Researcher: The target is glutaredoxin from Pseudomonadota: MAKITIYTTMFCPYCIRAKKLLKSKGQEFEEIDIGEHPRERAVMMEKAGGARTVPQIFIGDRHVGGCDDLYALERAGKLDPLLA

The starting nanobody, numbered sequentially along its chain, is: QVQLQESGGGLVQAGGSLRLSCAASGSISSIEKMDWDRQAPGKQRELVATISRGGITKYADSVKGRFTISRDNAKNTVYLQMNSLKPEDTAVYYCNAWLLEPGHLMDPYWGQGTQVTVSS

Predicted complex (target, then binder):
């Protein structure tokens, strides 16, 4: 099963929403809070092609994007295959 | 765009107190939360305290009980009251603002930092 990483910060509604979808799929994930760990912001930006926003979601080596991108995969029926 | 102006840093003896201020101006309606970070020489930047738009706070363990973050919404200013200061609190303190935009949160705006030096 692919390893899931989500970059977040506290008080982020879209981060909560993205995590809810992953949890509804029974997925465990590593959460990296870039507010609490400011050094991790640069790591996130490099992996996300320069994006500075949260959430940023990775499934294995694939950069999914943010909350809207994750939900778009779900709506298209493409998220479950990535999680298998 | 948002501008942040930090003030209140300085030299203080151990056991003393300082109050940092971060005044926000410009397009401030999108600010969802504001943070105080600090960076000591040779150390990684670390979160000190955060406060949400609704006034919910969180603190690093190293400052709990000694530091208080607060917000004056009328002045669009966030404060960090630092009591019982220790030499380990010596650092440059940074204020930053996190903006809520459709689909995401981001912090494109930071203060220039204010030096806090705590002598023994």
């Amino acid at each position: 099963m692919a390893k899931i990483t989500i970059y977040t910060t506290m008080f982020c509604p879209y981060c909560i929403r993205a995590k809810k979808l992953l949890k509804s799929k029974g997925q465990e994930f590593e959460e990296i809070d870039i507010g609490e760990h400011p050094r991790e912001r640069a790591v996130m930006m490099e992996k996300a092609g320069g994006a500075r926003t949260v959430p940023q979601i990775f499934i294995g080596d694939r950069h999914v994007g943010g909350c809207d991108d994750l939900y778009a995969l779900e709506r298209a029926g493409k998220l479950d295959p990535l999680l298998a | 765009q948002v501008q942040l102006q930090e003030s209140g840093g300085g030299l203080v003896q151990a056991g003393g107190s300082l109050r940092l201020s971060c005044a926000a101006s410009g397009s401030i309606s999108s600010i969802e939360k504001m943070d105080w970070d600090r960076q000591a020489p040779g150390k990684q930047r670390e979160l000190v305290a955060t406060i949400s738009r609704g006034g919910i706070t969180k603190y690093a363990d190293s400052v709990k009980g000694r530091f208080t973050i607060s917000r004056d919404n009328a002045k669009n200013t966030v404060y960090l009251q630092m009591n019982s200061l220790k030499p380990e609190d010596t650092a440059v303190y940074y204020c930053n603002a996190w903006l809520l935009e459709p689909g995401h949160l981001m912090d494109p705006y930071w203060g220039q930092g204010t030096q806090v030096t705590v002598s023994s």

Modeller: All structures and outcomes here are computed rather than measured, and real binding may differ.

Researcher: With T50->F, K58->E, L105->P and P108->G, is the nanobody a tighter or looser binder than its parent, the starting design?

Modeller: Far looser, by prediction, with no reliable pose. Glutamate at 58 would face a like charge in target E36, the lysine's salt-bridge partner. Proline could also disrupt L105's backbone hydrogen bond to target V54, but no single mutation can be blamed.

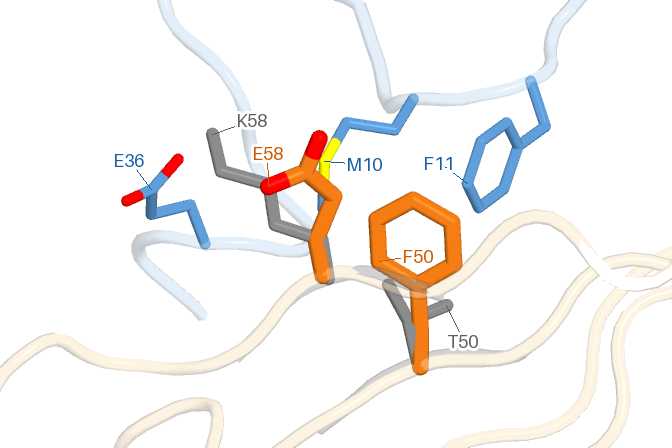
T50->F and K58->E are overlaid on the parent's pose near target M10, F11 and E36, with old side chains gray, new ones orange and target residues blue. These views use one predicted model apiece and draw its polar contacts as dashes; the text follows the consensus of the predictions, so the two can differ.

Researcher: Should I worry about binding with D107->E, in CDR3?

Modeller: Yes, it is predicted to worsen greatly. D107 forms a salt bridge with target R41, and the variant cannot be placed with confidence. Since the charge is unchanged, the extra length may be what the loop cannot accommodate.

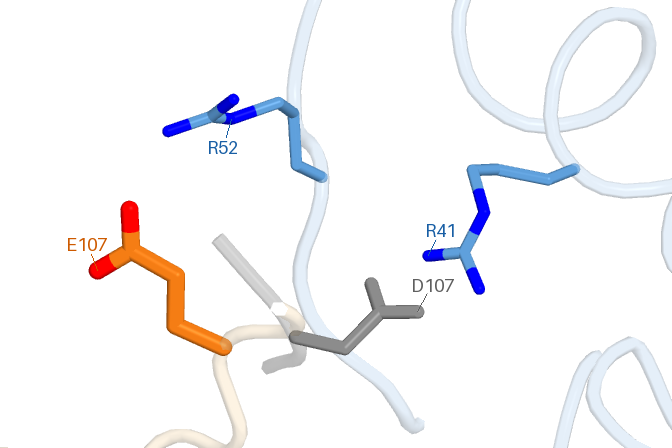
D107->E is overlaid on the parent's pose near target R41 and R52.

Researcher: Do S52->L, P102->I, H104->R and L105->R reduce affinity?

Modeller: Yes, predicted affinity falls sharply. In the parent, S52, H104 and L105 rest against target F11, T53 and C12 respectively. Two long, charged arginines may fit poorly there, but there is no dependable complex to check.

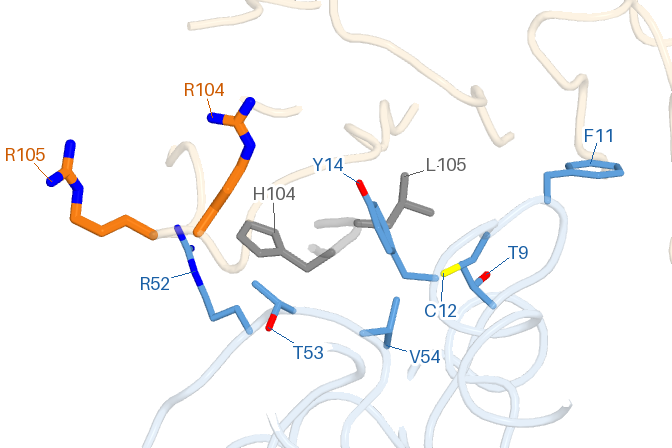
L105->R and H104->R are overlaid on the parent's pose near target C12, T53 and V54.

Researcher: I'm curious whether E101->F, H104->F, L105->M and M106->T leave the target bound more firmly.

Modeller: No, far less firmly in the prediction. Binder residues 104 to 106, which cover target C12 and T53, all change at once. No convincing pose emerges, so the cause stays open.

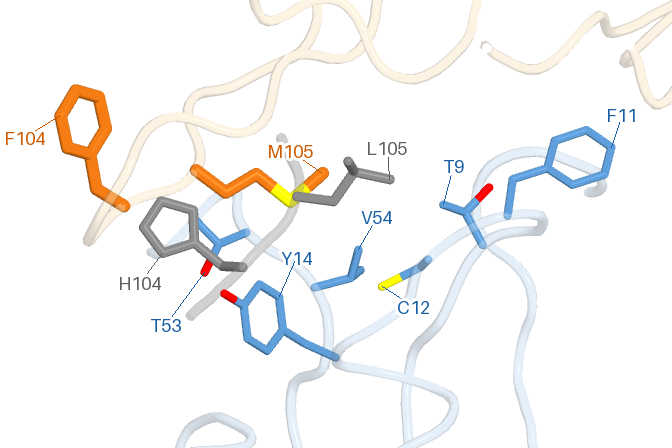
L105->M and H104->F are overlaid on the parent's pose near target C12, T53 and V54.

Researcher: In what direction, if any, does H104->Y alone move binding?

Modeller: Predicted binding stays about level. Tyrosine lies against target T53 as histidine does, suggesting that either ring serves. The parent keeps H104.

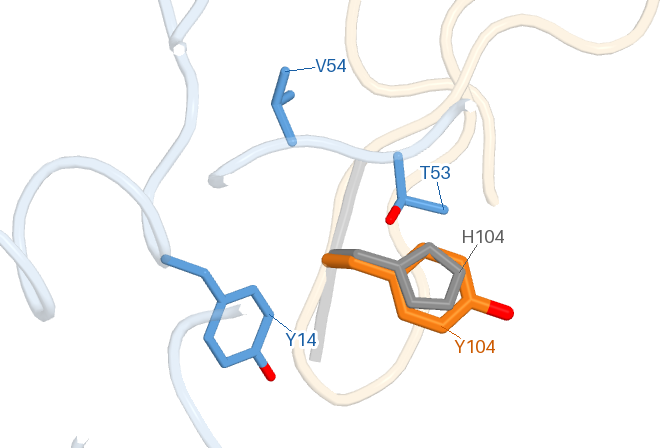
H104->Y is shown with target Y14, T53 and V54.

Researcher: Is a variant with W98->Y, L105->W, D107->N and P108->S going to bind worse?

Modeller: Yes, much worse, the model predicts, and its placement is uncertain. Tyrosine offers less surface than W98, which spans target T9, I34 and R41, and asparagine lacks the charge D107 presents to that arginine. Either could contribute.

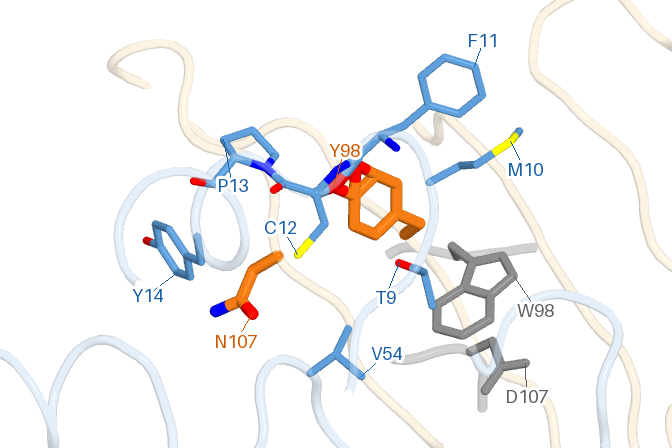
W98->Y and D107->N are shown with target T9, F11 and V54.

Researcher: Do I51->M and G103->V make a tighter or looser binder?

Modeller: A far looser one is predicted, with no trustworthy pose. I51 only grazes target F11, while G103's backbone hydrogen-bonds to target Y14. Branched valine might distort that part of CDR3, though its effect is not isolated.

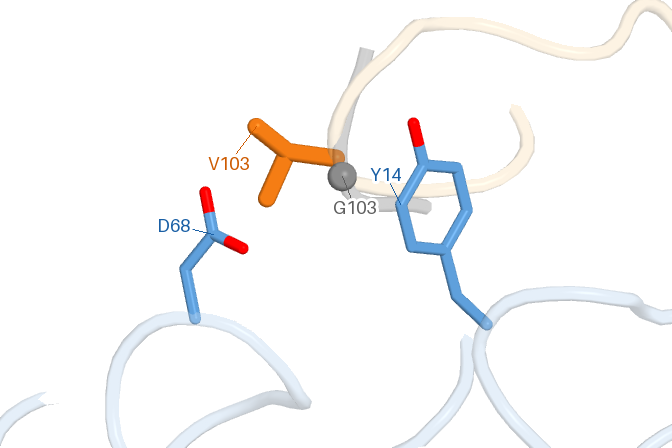
G103->V is shown with target Y14 and D68.

Researcher: Should I worry about binding with E101->M and L105->H?

Modeller: No, it is predicted to improve greatly, and this becomes the parent. Residue 101 still only brushes target Y14. H105 settles against target T53, giving up leucine's contacts with target C12 and V54. Binder H104 moves from target T53 to Y14 and hydrogen-bonds to target D68, W98 reaches target V54, and G103 loses its backbone bond. CDR3 seems to reseat itself, though neither mutation earns sole credit.

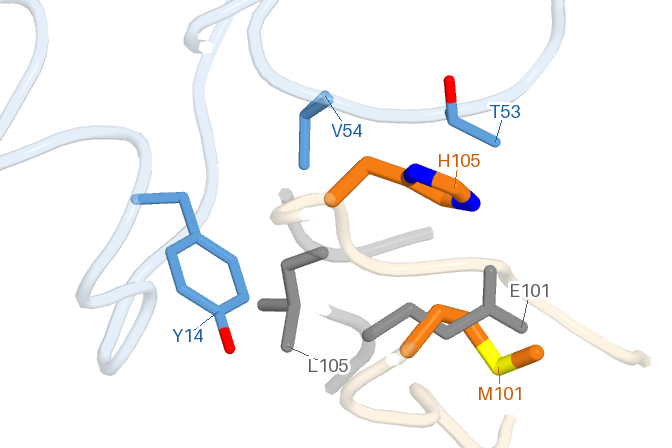
L105->H and E101->M are shown near target Y14, T53 and V54, with the old binder overlaid on the new pose.

Researcher: Do T50->V, L100->S, G103->N and H105->Q reduce that parent's affinity?

Modeller: No, predicted affinity rises, and all four carry forward. S100 trades leucine's packing on target P13 and Y14 for a hydrogen bond to that tyrosine. Q105 stays against target T53 and adds a hydrogen bond to it. Residue 50 shifts from target M10 to F11, while 103 remains at the fringe of target D68. Pairing the target's two hydroxyl-bearing residues with polar partners may explain the gain.

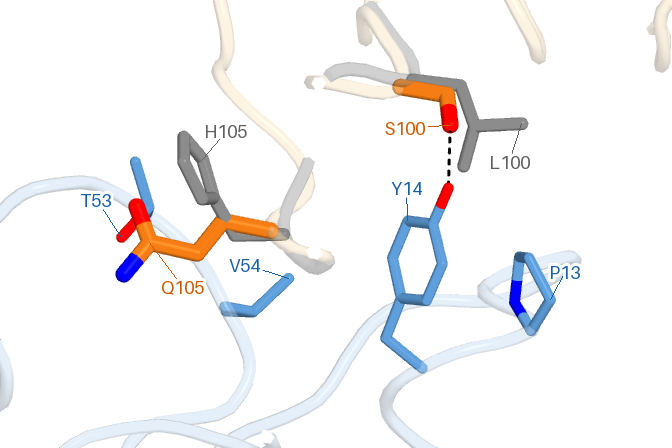
H105->Q and L100->S are shown with target P13, Y14 and T53.

Researcher: Does Q105->G leave the target bound more firmly?

Modeller: No, less firmly, by prediction. Glycine loses both the hydrogen bond and the packing at target T53, and hardly reaches target Y14 and V54. A new backbone hydrogen bond between binder P108 and target R52 apparently cannot compensate.

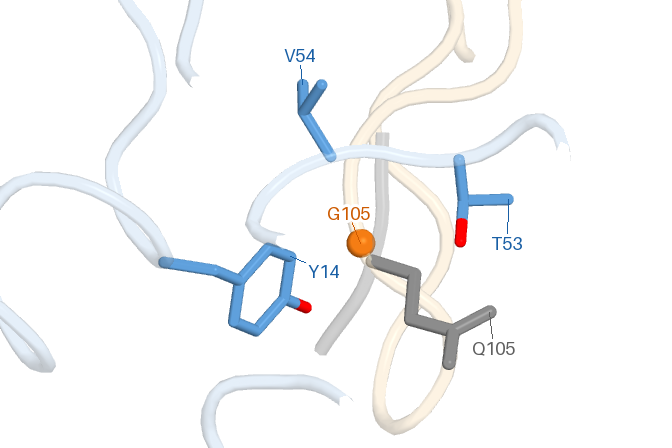
Q105->G is shown with target Y14, T53 and V54.

Researcher: Which way, if any, do N103->I and P108->E move binding?

Modeller: Steeply downward in the prediction. Residue 103 still only skims target D68. E108 gains a salt bridge to target R41 but gives up proline's packing on target R52. Binder Q44 and S100 lose hydrogen bonds to target R39 and Y14, and W110 leaves target R41. Proline's rigidity may help hold the wider interface in place.

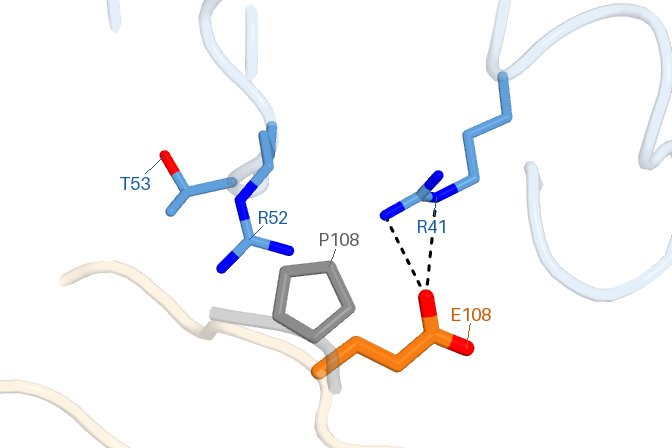
P108->E is shown with target R41, R52 and T53.

Researcher: Is a variant with Q105->K and Y109->E going to bind worse?

Modeller: Yes, worse binding is expected. K105 stays against target T53 without glutamine's hydrogen bond, while E109 replaces tyrosine's hydrogen bond to target R52 with a salt bridge. The new charge pair may not repay what is lost.

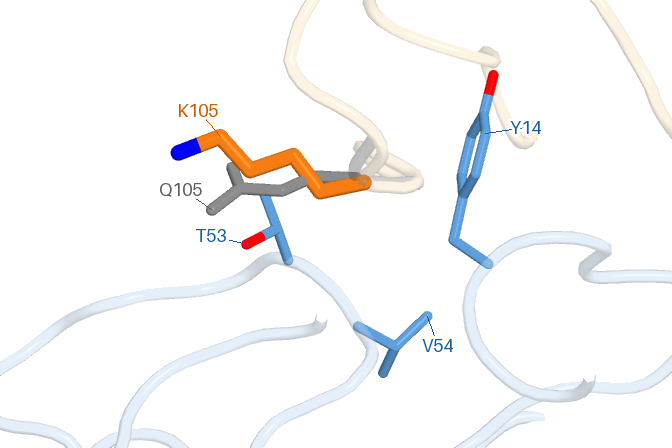
Q105->K is shown with target Y14, T53 and V54.

Researcher: Relative to the parent, is the M106->L variant tighter or looser?

Modeller: Neither; predicted affinity is about equal, so M106 stays. Both side chains lie against target C12, and the backbone hydrogen bond with target V54 survives. Leucine swaps packing on target V54 for Y14, apparently an even trade.

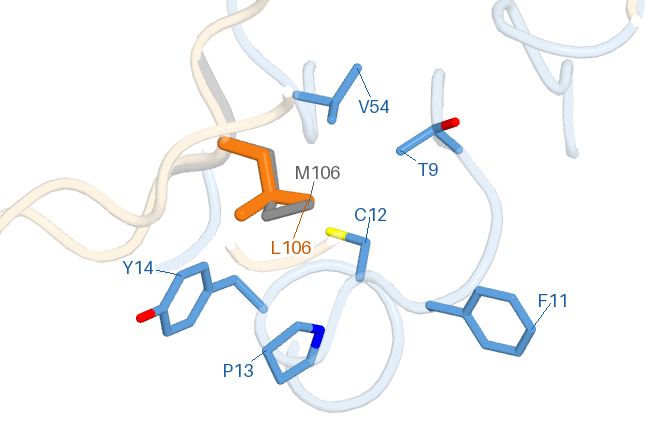
M106->L is shown with target C12, Y14 and V54.

Researcher: Should I worry about binding with I56->L and N103->Y?

Modeller: Yes, it is predicted to weaken. In CDR2, L56 meets target F11 as isoleucine does, and Y103, like asparagine, scarcely reaches target D68. Packing on target R52 passes from binder P108 to D107, but the contacts do not show which mutation matters.

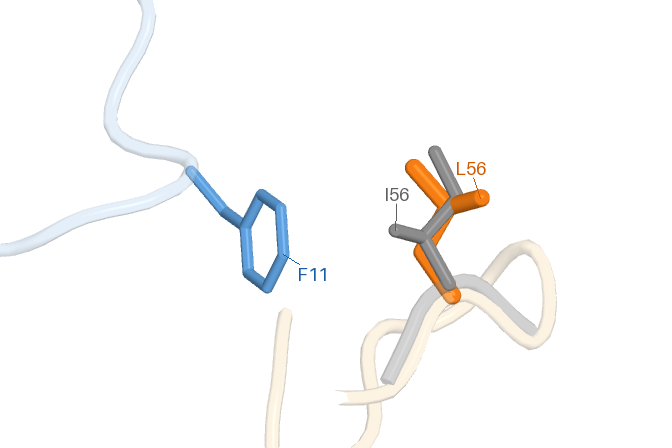
I56->L is shown with target F11.

Researcher: Does N103->Y alone reduce affinity?

Modeller: Yes, modelled affinity decreases, so this mutation could account for the previous trial. Contact with target D68 stays marginal, yet binder P108 again leaves target R52. The bulky ring may act indirectly, through the loop's shape.

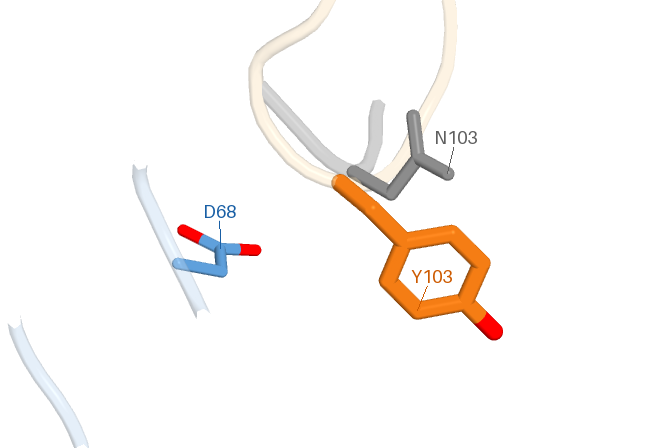
N103->Y is shown with target D68.

Researcher: I'm curious whether M101->T leaves the target bound more firmly.

Modeller: Yes, more firmly by prediction, and this becomes the parent. Neither side chain makes much contact with target Y14, but neighbouring S100 now packs against that ring as well as hydrogen-bonding to it. Threonine may help position its neighbour.

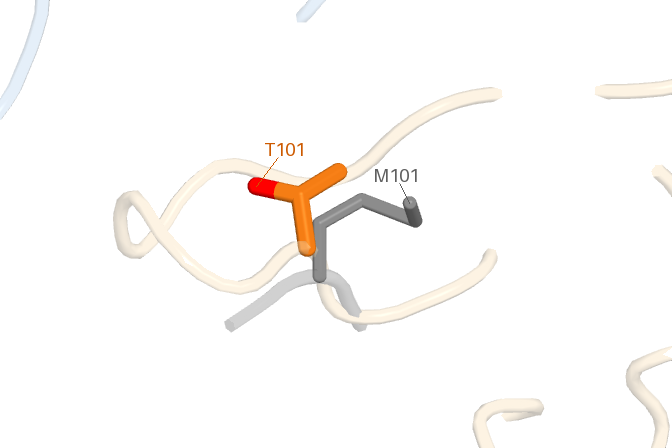
M101->T is shown with no target residue close enough to draw.

Researcher: In what direction, if any, do I56->Y, W98->K, N103->H and P108->E move binding?

Modeller: Far downward, as modelled. Y56 loses target F11, and K98 contacts that ring instead of tryptophan's target partners T9, I34 and V54. E108 leaves target R52 to hydrogen-bond with target T9, while binder K33 loses its hold on target T9 and M10. H103 stays peripheral. Removing the broad tryptophan ring plausibly unsettles this patch, but the mutations' effects cannot be separated.

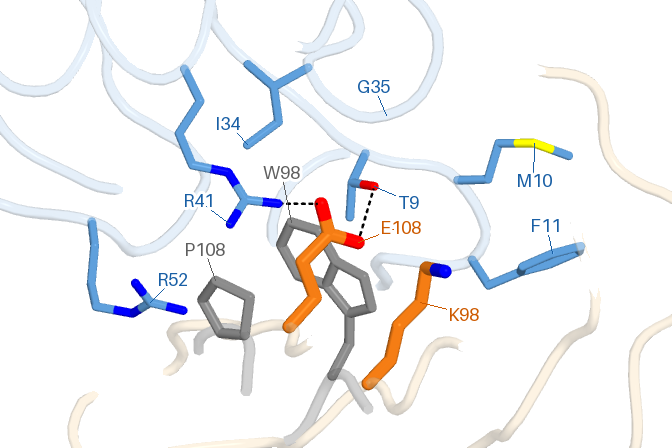
P108->E and W98->K are shown with target T9, F11, I34 and R52.

Researcher: Is a variant with S100->W, T101->L, P108->E and Y109->D going to bind worse?

Modeller: Yes, far worse in the prediction. W100 rests on target Y14 without serine's hydrogen bond, L101 makes only glancing contacts, and D109 loses tyrosine's hydrogen bond to target R52. Binder Q105 also loses contacts with target V54, P55 and G66. E108 gains a salt bridge to target R41 and a backbone hydrogen bond to target R52, seemingly too little in return.

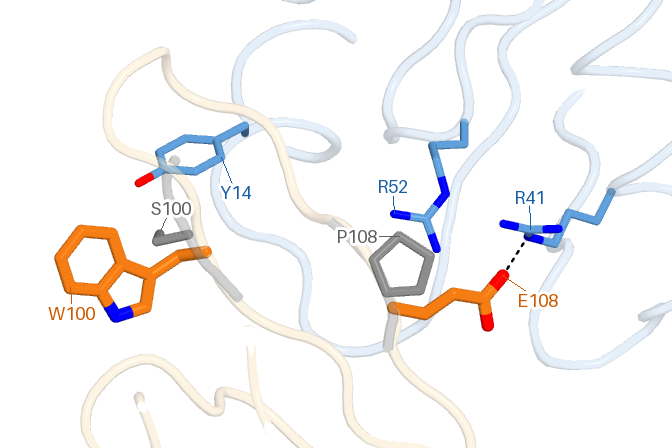
P108->E and S100->W are shown with target Y14, R41 and R52.

Researcher: Which design is best overall?

Modeller: The one carrying T50->V, L100->S, E101->T, G103->N and L105->Q, predicted to bind far better than the start: QVQLQESGGGLVQAGGSLRLSCAASGSISSIEKMDWDRQAPGKQRELVAVISRGGITKYADSVKGRFTISRDNAKNTVYLQMNSLKPEDTAVYYCNAWLSTPNHQMDPYWGQGTQVTVSS

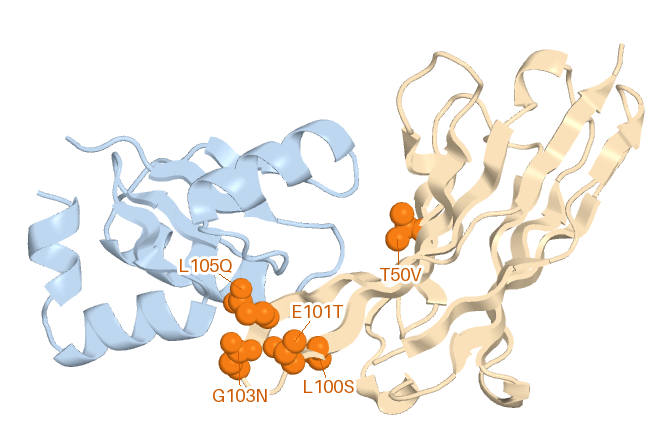
The whole final complex shows the target in pale blue and the binder in pale orange, with side chains that differ from the start as orange spheres.

Researcher: What does this target want from a binder?

Modeller: The predictions favor a CDR3 with well-placed polar groups. Binder S100 hydrogen-bonds to target Y14, H104 to target D68, and Q105 to target T53 and the backbone of target P55 and C67. Threonine is preferred over methionine at 101, despite little direct contact. Hydrophobic support comes from W98 across target T9, I34 and V54, and from methionine or leucine at 106 against target C12, with its backbone bonded to target V54.

Around these, binder V50, S52 and I56 meet target F11, K33 hydrogen-bonds to target T9, and K58 pairs with target E36. Binder D107, P108 and Y109 hold target R52 through charge, packing and a hydrogen bond.

The predictions argue against glycine at 105, tyrosine at 103 and, in the starting design, glutamate at 107. Every combination containing P108->E also fares far worse, even when it adds a salt bridge, so they favor keeping the loop's existing contacts over adding charge beside the target's arginines.